The target was the bacterial small ribosomal subunit protein uS15.

Target sequence: MLNKDTKQKIINKFSRGKGDTGSPEVQTGLLQQKIAAVAAHLAKHAKDNHTRRGLIKMVAKRRRLLNYLKSKSAGRYSTLLKEVKL

Starting antibody Fv, numbered sequentially along each chain: VH: QVELVQSGAEVKKPGESLKISCKGSGYTSILDLYGWVRQAPGKGLEWMGIIIPGVEMIRYSPSFQGQVTISADKSISTAYLQWSSLKASDTAMYYCARAGDDLNMFVFAYWGQGTLVTVSS VL: DIALTQPASVSGSPGQSITISCTGTSSDMGDETFVSWYQQHPGKAPKLMIYEVSKRASGVSNRFSGSKSGNTASLTISGLQAEDEADYYCSSFVIDKLRFVFGGGTKLTVL

A model of the two together, with the target as the first chain:
């Protein structure tokens, strides 16, 4: 789980405006940080099968959020893509 | 940009061991996903399993669980497929494949040239 | 390992359109999956044509299109050409099982 300070920094970075905590951009930004943290944890050879399953599901969710955003706006999608590749 | 180069064709006898390789290049990520796909002579494609070396995740097809070993060496970007005791029915073309990138993990976008394994008495 | 049903063969004349079907269970082809199509010419490695049901891979002609309704995906090739003669495989990644499944393959003959 991301700590509150890290979460807020991500929200501020990906926010589309004041009070935005739920846009596709914010959701993807938070998910990107979770994916990176979990992948780094697993790279240390942790024996946690639930974490491995969770990682793959988060990657799938990120793809679905990106697909949703692409259907809404090609420009927003292109901008977000620059920020979310590992 | 991504290139997968597999080890050369093998002619083996039943009971022998074998380890074939697939060296990746171009793109490297902690979420790189490699898959192995079998194609028996005249038959279709069969998914054997996947490995994500960066996070040490391996998944086997139920039909191949316990029949082969999938492994990788991250330091040289190489995935492996291994048999401890080959059978004549293992005669097939073996493809390695790789997902596109970490945004397109669930599709085999890149394919190696294949390794023909022939197992005969 | 072969969990998706495809017709064994289809044929068409140059210029016509053909459709190849791919059917699985709701688990293998339902909402929590990623569906792809591969083309394989004799003696060659498979080539990705369509991913995520309907997205064309880079460099793939717009004559190739994909769709899905319920548990059946379809690959349509319009303006059929001689070089389209090949084997075609559907595949699904099943998210909650963390596995791929393939169809049995369809041989396309261009008459």
């Amino acid at each position: 789980m991301l700590n509150k300070d890290t979460k807020q920094k991500i929200i501020n970075k990906f926010s589309r405006g004041k009070g935005d905590t739920g846009s596709p951009e914010v959701q993807t930004g938070l998910l990107q940080q979770k994916i990176a943290a979990v992948a780094a944890h697993l790279a240390k050879h942790a024996k946690d099968n639930h974490t491995r399953r969770g990682l793959i599901k988060m990657v799938a969710k990120r793809r679905r959020l990106l697909n949703y955003l692409k259907s809404k706006s090609a420009g927003r999608y292109s901008t977000l893509l620059k920020e979310v590749k590992l | 940009q991504v290139e997968l180069v597999q080890s050369g064709a093998e002619v083996k006898k039943p009971g022998e061991s074998l380890k074939i390789s697939c060296k990746g290049s171009g793109y490297t990520s902690i979420l790189d996903l490699y898959g192995w796909v079998r194609q028996a002579p005249g038959k279709g494609l069969e998914w054997m399993g996947i490995i994500i070396p960066g996070v040490e995740m391996i998944r086997y097809s139920p039909s191949f669980q316990g029949q082969v070993t999938i492994s990788a060496d991250k330091s040289i970007s190489t995935a492996y497929l291994q048999w401890s005791s080959l059978k004549a029915s293992d005669t097939a073309m073996y493809y390695c494949a790789r997902a596109g990138d970490d945004l397109n993990m669930f599709v085999f976008a890149y394919w190696g040239q294949g390794t023909l394994v022939t197992v005969s008495s | 390992d072969i969990a998706l049903t495809q017709p064994a063969s289809v044929s068409g004349s140059p210029g016509q359109s053909i459709t190849i079907s791919c059917t699985g269970t709701s688990s293998d082809m339902g909402d929590e999956t990623f569906v792809s199509w591969y083309q394989q010419h004799p003696g060659k490695a498979p080539k990705l044509m369509i991913y995520e049901v309907s997205k064309r891979a880079s460099g793939v002609s717009n004559r190739f299109s994909g769709s899905k309704s319920g548990n059946t995906a379809s690959l349509t090739i319009s303006g059929l050409q001689a070089e389209d003669e090949a084997d075609y495989y559907c595949s699904s990644f099943v998210i909650d099982k963390l596995r791929f499944v393939f169809g049995g393959g369809t041989k396309l003959t261009v008459l």

All structures and binding effects described here were computed, and none was measured.

The first mutant made the edit VH L31I in CDR-H1 of the starting template, where the leucine rested against target L86. Compared with the template, it produced looser predicted binding. No reliable pose emerged, so the contacts could not explain the loss.

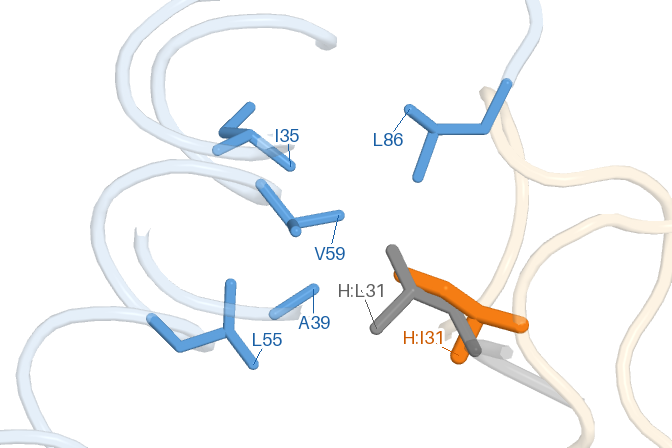
VH L31I laid onto the template's pose, with the old side chain in gray, the new one in orange and target I35, A39, L55, V59 and L86 in blue. In every panel, a dashed line is a polar contact in that particular model; only those that persist from model to model count as bonds in the text.

VL I95W replaced a CDR-L3 isoleucine that lay against target A60. Modeling suggested that the binder lost affinity. The mutant could not be placed with confidence, and the indole may have been too bulky for this stretch of helix.

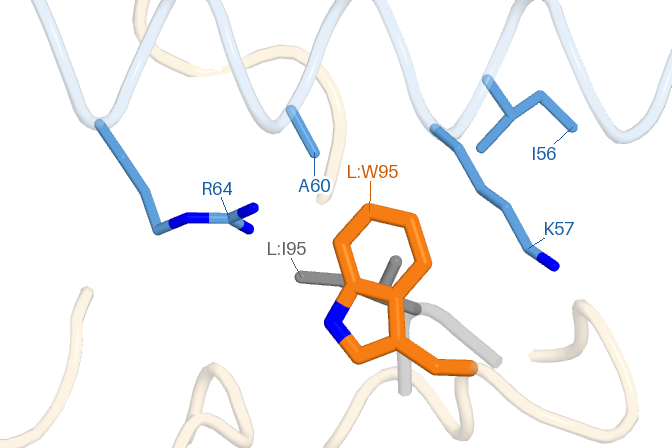
VL I95W with target I56, K57, A60 and R64.

VL I95V shortened the same isoleucine, beside target A60, by one carbon. This binder was predicted to engage the target more tightly than the template did. The valine kept A60 and also touched target K57, suggesting that a smaller branched side chain fitted the helix better. This mutant became the template.

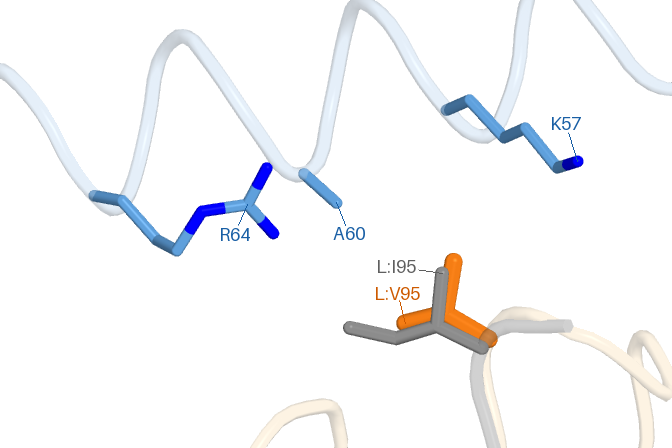
VL I95V with target K57, A60 and R64.

VH L103Y changed a CDR-H3 leucine that contacted target R62 and V84 and made a backbone hydrogen bond to R63. With this edit, predicted binding weakened. The tyrosine kept those contacts, reached target L66 and L86, and hydrogen-bonded to Q32 and the V84 backbone. However, VH D102 lost its salt bridge to target R62, which may have outweighed the additions.

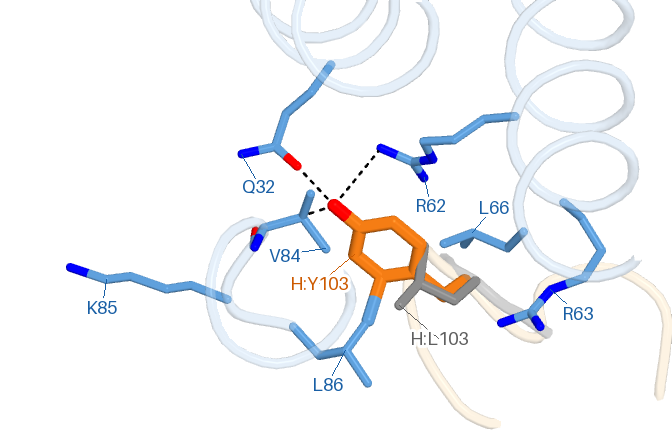
VH L103Y with target Q32, R62, R63, L66, V84 and L86.

VH G54F put a ring on a CDR-H2 glycine that only grazed target A43. The edit undermined the modeled interaction. The phenylalanine made no more contact than the glycine had, so the cause was unclear, though the loop may have needed glycine's backbone freedom.

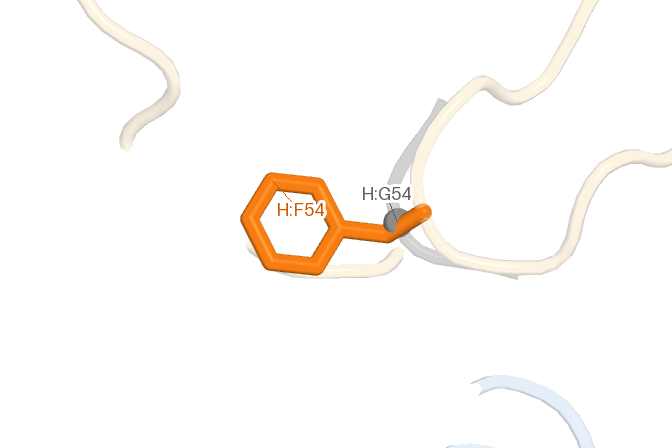
VH G54F, with no target residue near enough to draw.

VH Y27I replaced a CDR-H1 tyrosine that had no lasting contact with the target. Against the template, it likely tied on predicted binding. The isoleucine also stayed clear of the target, which probably explained the tie, and the edit was not kept.

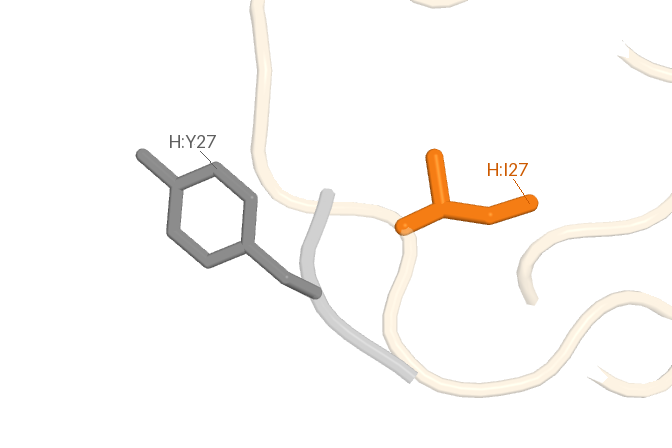
VH Y27I, with the template laid onto the new pose and no target residue within drawing range.

VH E56D shortened a CDR-H2 glutamate that leaned on target A46. It produced computed binding about equivalent to the template's. The aspartate gave up A46 and made a backbone hydrogen bond to target R52, apparently an even trade with the charge unchanged. The template stayed as it was.

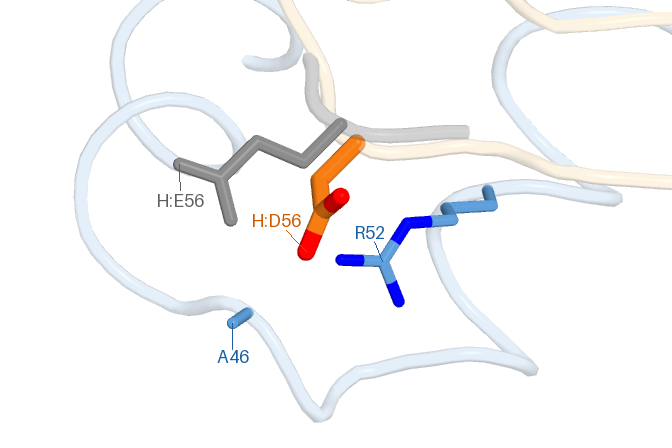
VH E56D with target A46 and R52.

VH F106Y added a hydroxyl to the CDR-H3 ring that covered target I56, V59 and A60. Modeling suggested a large loss of affinity and gave no dependable pose. A hydroxyl pushed into this nonpolar patch would probably have been crowded and without a hydrogen-bond partner.

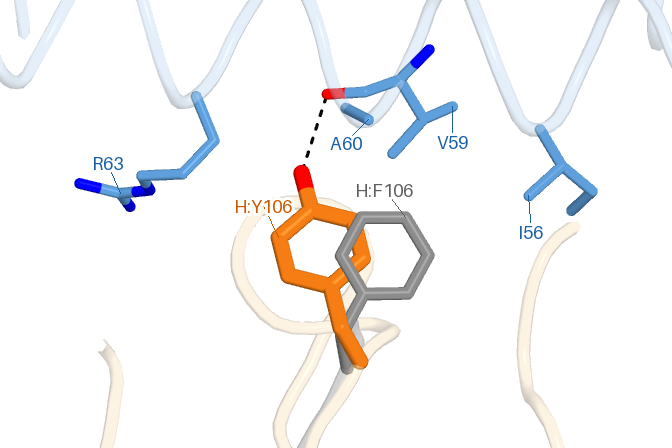
VH F106Y with target I56, V59, A60 and R63.

VL D96W replaced a CDR-L3 aspartate that made a backbone hydrogen bond to target R53. The mutant was expected to engage the target less tightly than the template did. The tryptophan merely brushed R53. Losing the hydrogen bond, along with a negative charge near a basic surface, was a plausible cause.

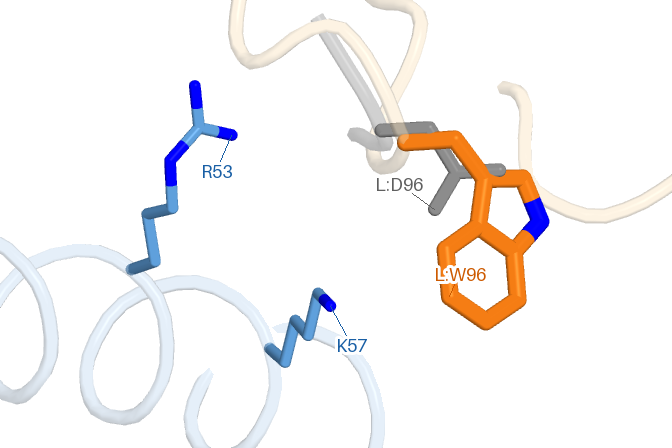
VL D96W with target R53 and K57.

The next mutant combined VH G54F and VH E56D, where the glycine had skimmed target A43 and the glutamate had touched A46. With both edits, modeled binding weakened. The phenylalanine still hardly met A43, while the aspartate held A46 and added a backbone hydrogen bond to target R52. The single mutants pointed to VH G54F as the likelier cause.

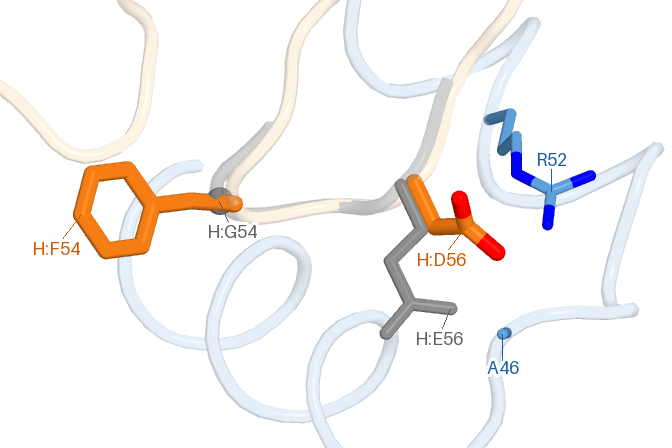
VH G54F and VH E56D with target A46 and R52.

VH Y27D and VH L31N made CDR-H1 more polar. In this template the tyrosine had no stable target contact, and the leucine lightly touched target I35, A39, L55 and V59. The pair severely undermined the predicted interaction, leaving no trustworthy pose. Asparagine may have suited those nonpolar neighbors poorly, but neither edit was tested alone.

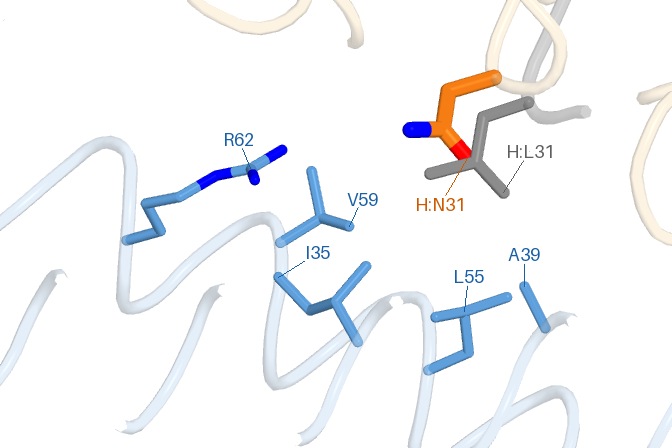
VH L31N with target I35, A39, L55, V59 and R62.

VH L103I moved the branch point of the leucine that sat against target R62 and V84, with a backbone hydrogen bond to R63. It likely tied with the template on computed binding. The isoleucine contacted target R62, R63, L66, L81 and K85, and its hydrogen bond to R63 gave way to one from VH N104. These exchanges seemed to cancel, and the leucine stayed.

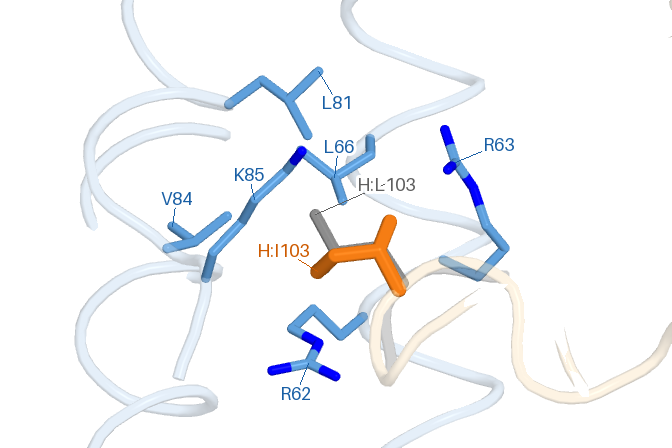
VH L103I with target R62, R63, L66, L81, V84 and K85.

VH M57E put an acid in place of the CDR-H2 methionine lying across target R52 and I56. It produced far looser predicted binding than the template, and no pose could be assigned confidently. Although glutamate could in principle pair with R52, the site probably depended on nonpolar contact with I56 and the arginine's carbon stem.

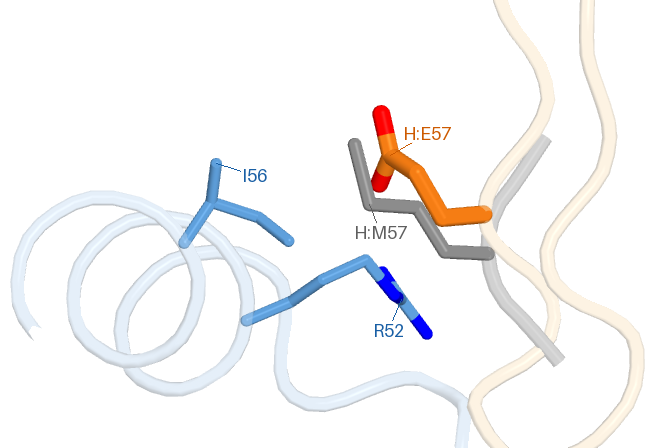
VH M57E with target R52 and I56.

VL F34Y added a hydroxyl to a CDR-L1 ring that touched target A60 and R63. Modeling suggested that the binder roughly retained its affinity. The tyrosine stayed on A60 and hydrogen-bonded to its backbone, but it left R63, and VL E32 lost its salt bridge to target R64. Gain and loss appeared to balance, and the edit was dropped.

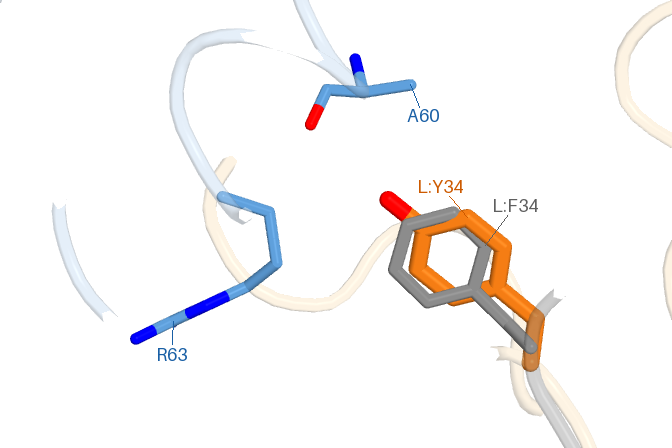
VL F34Y with target A60 and R63.

VH E56R reversed the charge of the glutamate next to target A46. The binder bearing it was predicted to grip the target more tightly than the template did. The arginine kept A46, hydrogen-bonded to the backbone of target A43 and made a backbone hydrogen bond to R52. Aspartate had gained the R52 bond without benefit, so arginine's reach or charge was the likelier reason. This mutant became the template.

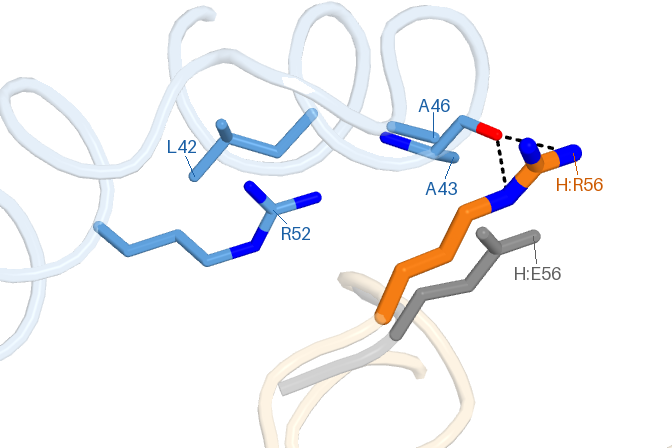
VH E56R with target L42, A43, A46 and R52.

VL K55E and VL L98I came together. The CDR-L2 lysine had hydrogen-bonded to target N67 while sitting near the like charge of R63, and the CDR-L3 leucine had contacted target R53 and I56. With the pair, predicted binding improved. The glutamate formed a salt bridge to target K70, and the isoleucine kept the leucine's partners. Elsewhere, VH D102 gained contact with target L86, and VH L103 traded target K85 for L66. Turning repulsion into attraction was a plausible explanation, though neither edit was isolated. Both entered the template.

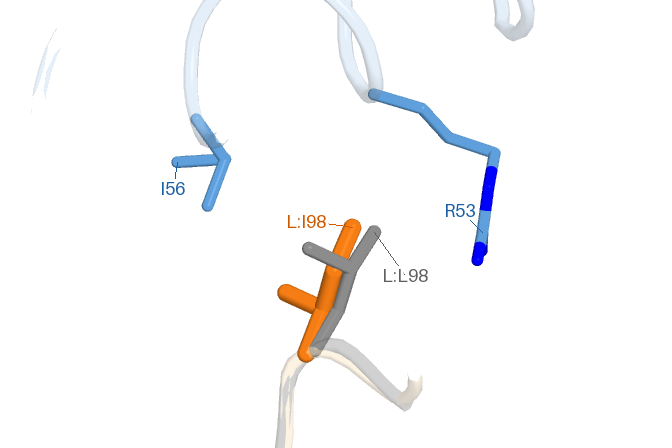
VL L98I with target R53 and I56.

VH V55I enlarged a CDR-H2 valine that nestled among target A39, L42 and L55 and made a backbone hydrogen bond to R52. The modeled interaction was essentially undisturbed. The isoleucine kept all those contacts, while VH L103 slipped off target L66. The extra carbon seemed tolerated without adding anything, and the valine remained.

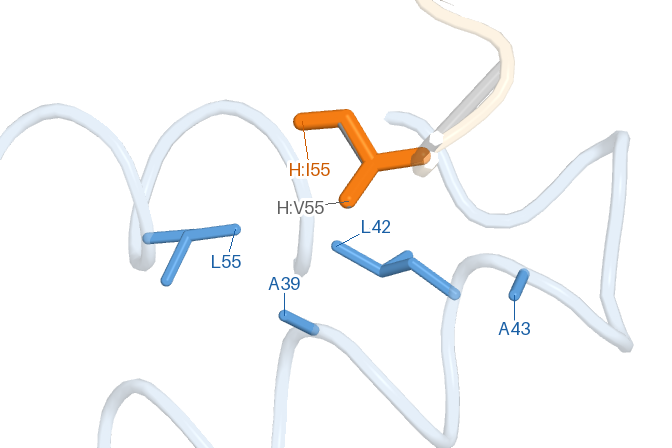
VH V55I with target A39, L42, A43 and L55.

VH V55W was paired with VH D102M. The valine had the contacts just described, and the CDR-H3 aspartate had touched target L86 and held R62 by a salt bridge and a backbone hydrogen bond. Against the template, the pair likely lost on predicted binding. The tryptophan exchanged target A39 for I56, the methionine kept only the backbone bond, and VH L103 left target L66. Either the added bulk or the missing salt bridge could have been responsible.

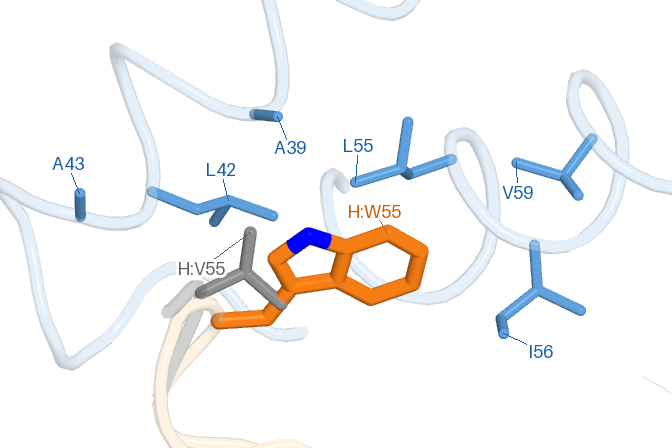
VH V55W with target A39, L42, A43, L55, I56 and V59.

The best design overall carried VH E56R with VL K55E, I95V and L98I. It was predicted to bind far better than the starting Fv, with moderate confidence in the modeled interface.

Final sequence: VH: QVELVQSGAEVKKPGESLKISCKGSGYTSILDLYGWVRQAPGKGLEWMGIIIPGVRMIRYSPSFQGQVTISADKSISTAYLQWSSLKASDTAMYYCARAGDDLNMFVFAYWGQGTLVTVSS VL: DIALTQPASVSGSPGQSITISCTGTSSDMGDETFVSWYQQHPGKAPKLMIYEVSERASGVSNRFSGSKSGNTASLTISGLQAEDEADYYCSSFVVDKIRFVFGGGTKLTVL

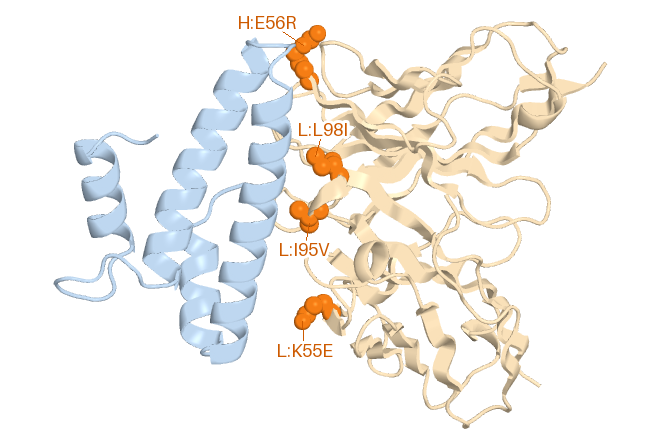
The final complex, with the target in pale blue, the binder in pale orange and the side chains that differ from the start as orange spheres.

The predictions favored nonpolar cover for the target's helical face around I56, V59 and A60, supplied by VH M57, M105 and F106 and by VL F34, F93, V95 and I98. Fit mattered, with valine preferred over larger residues at VL 95 and phenylalanine over tyrosine at VH 106. Valine or isoleucine at VH 55 suited target A39, L42 and L55, and leucine or isoleucine at VH 103 suited the area around target R62 and L66.

Around that core, the favored design met the target's basic residues with acids: VH D102 for R62, VL E52 for R63, VL E32 for R64 and VL E55 for K70. Acid was not preferred everywhere, since arginine did best at VH 56, beside target A46.

The predictions disfavored adding charge or polarity at VH 57 and 106, replacing the leucine at VH 31, and introducing large aromatic rings at VH 54, VH 103, VL 95 or VL 96. New contacts brought no predicted gain when they came at the cost of an existing salt bridge.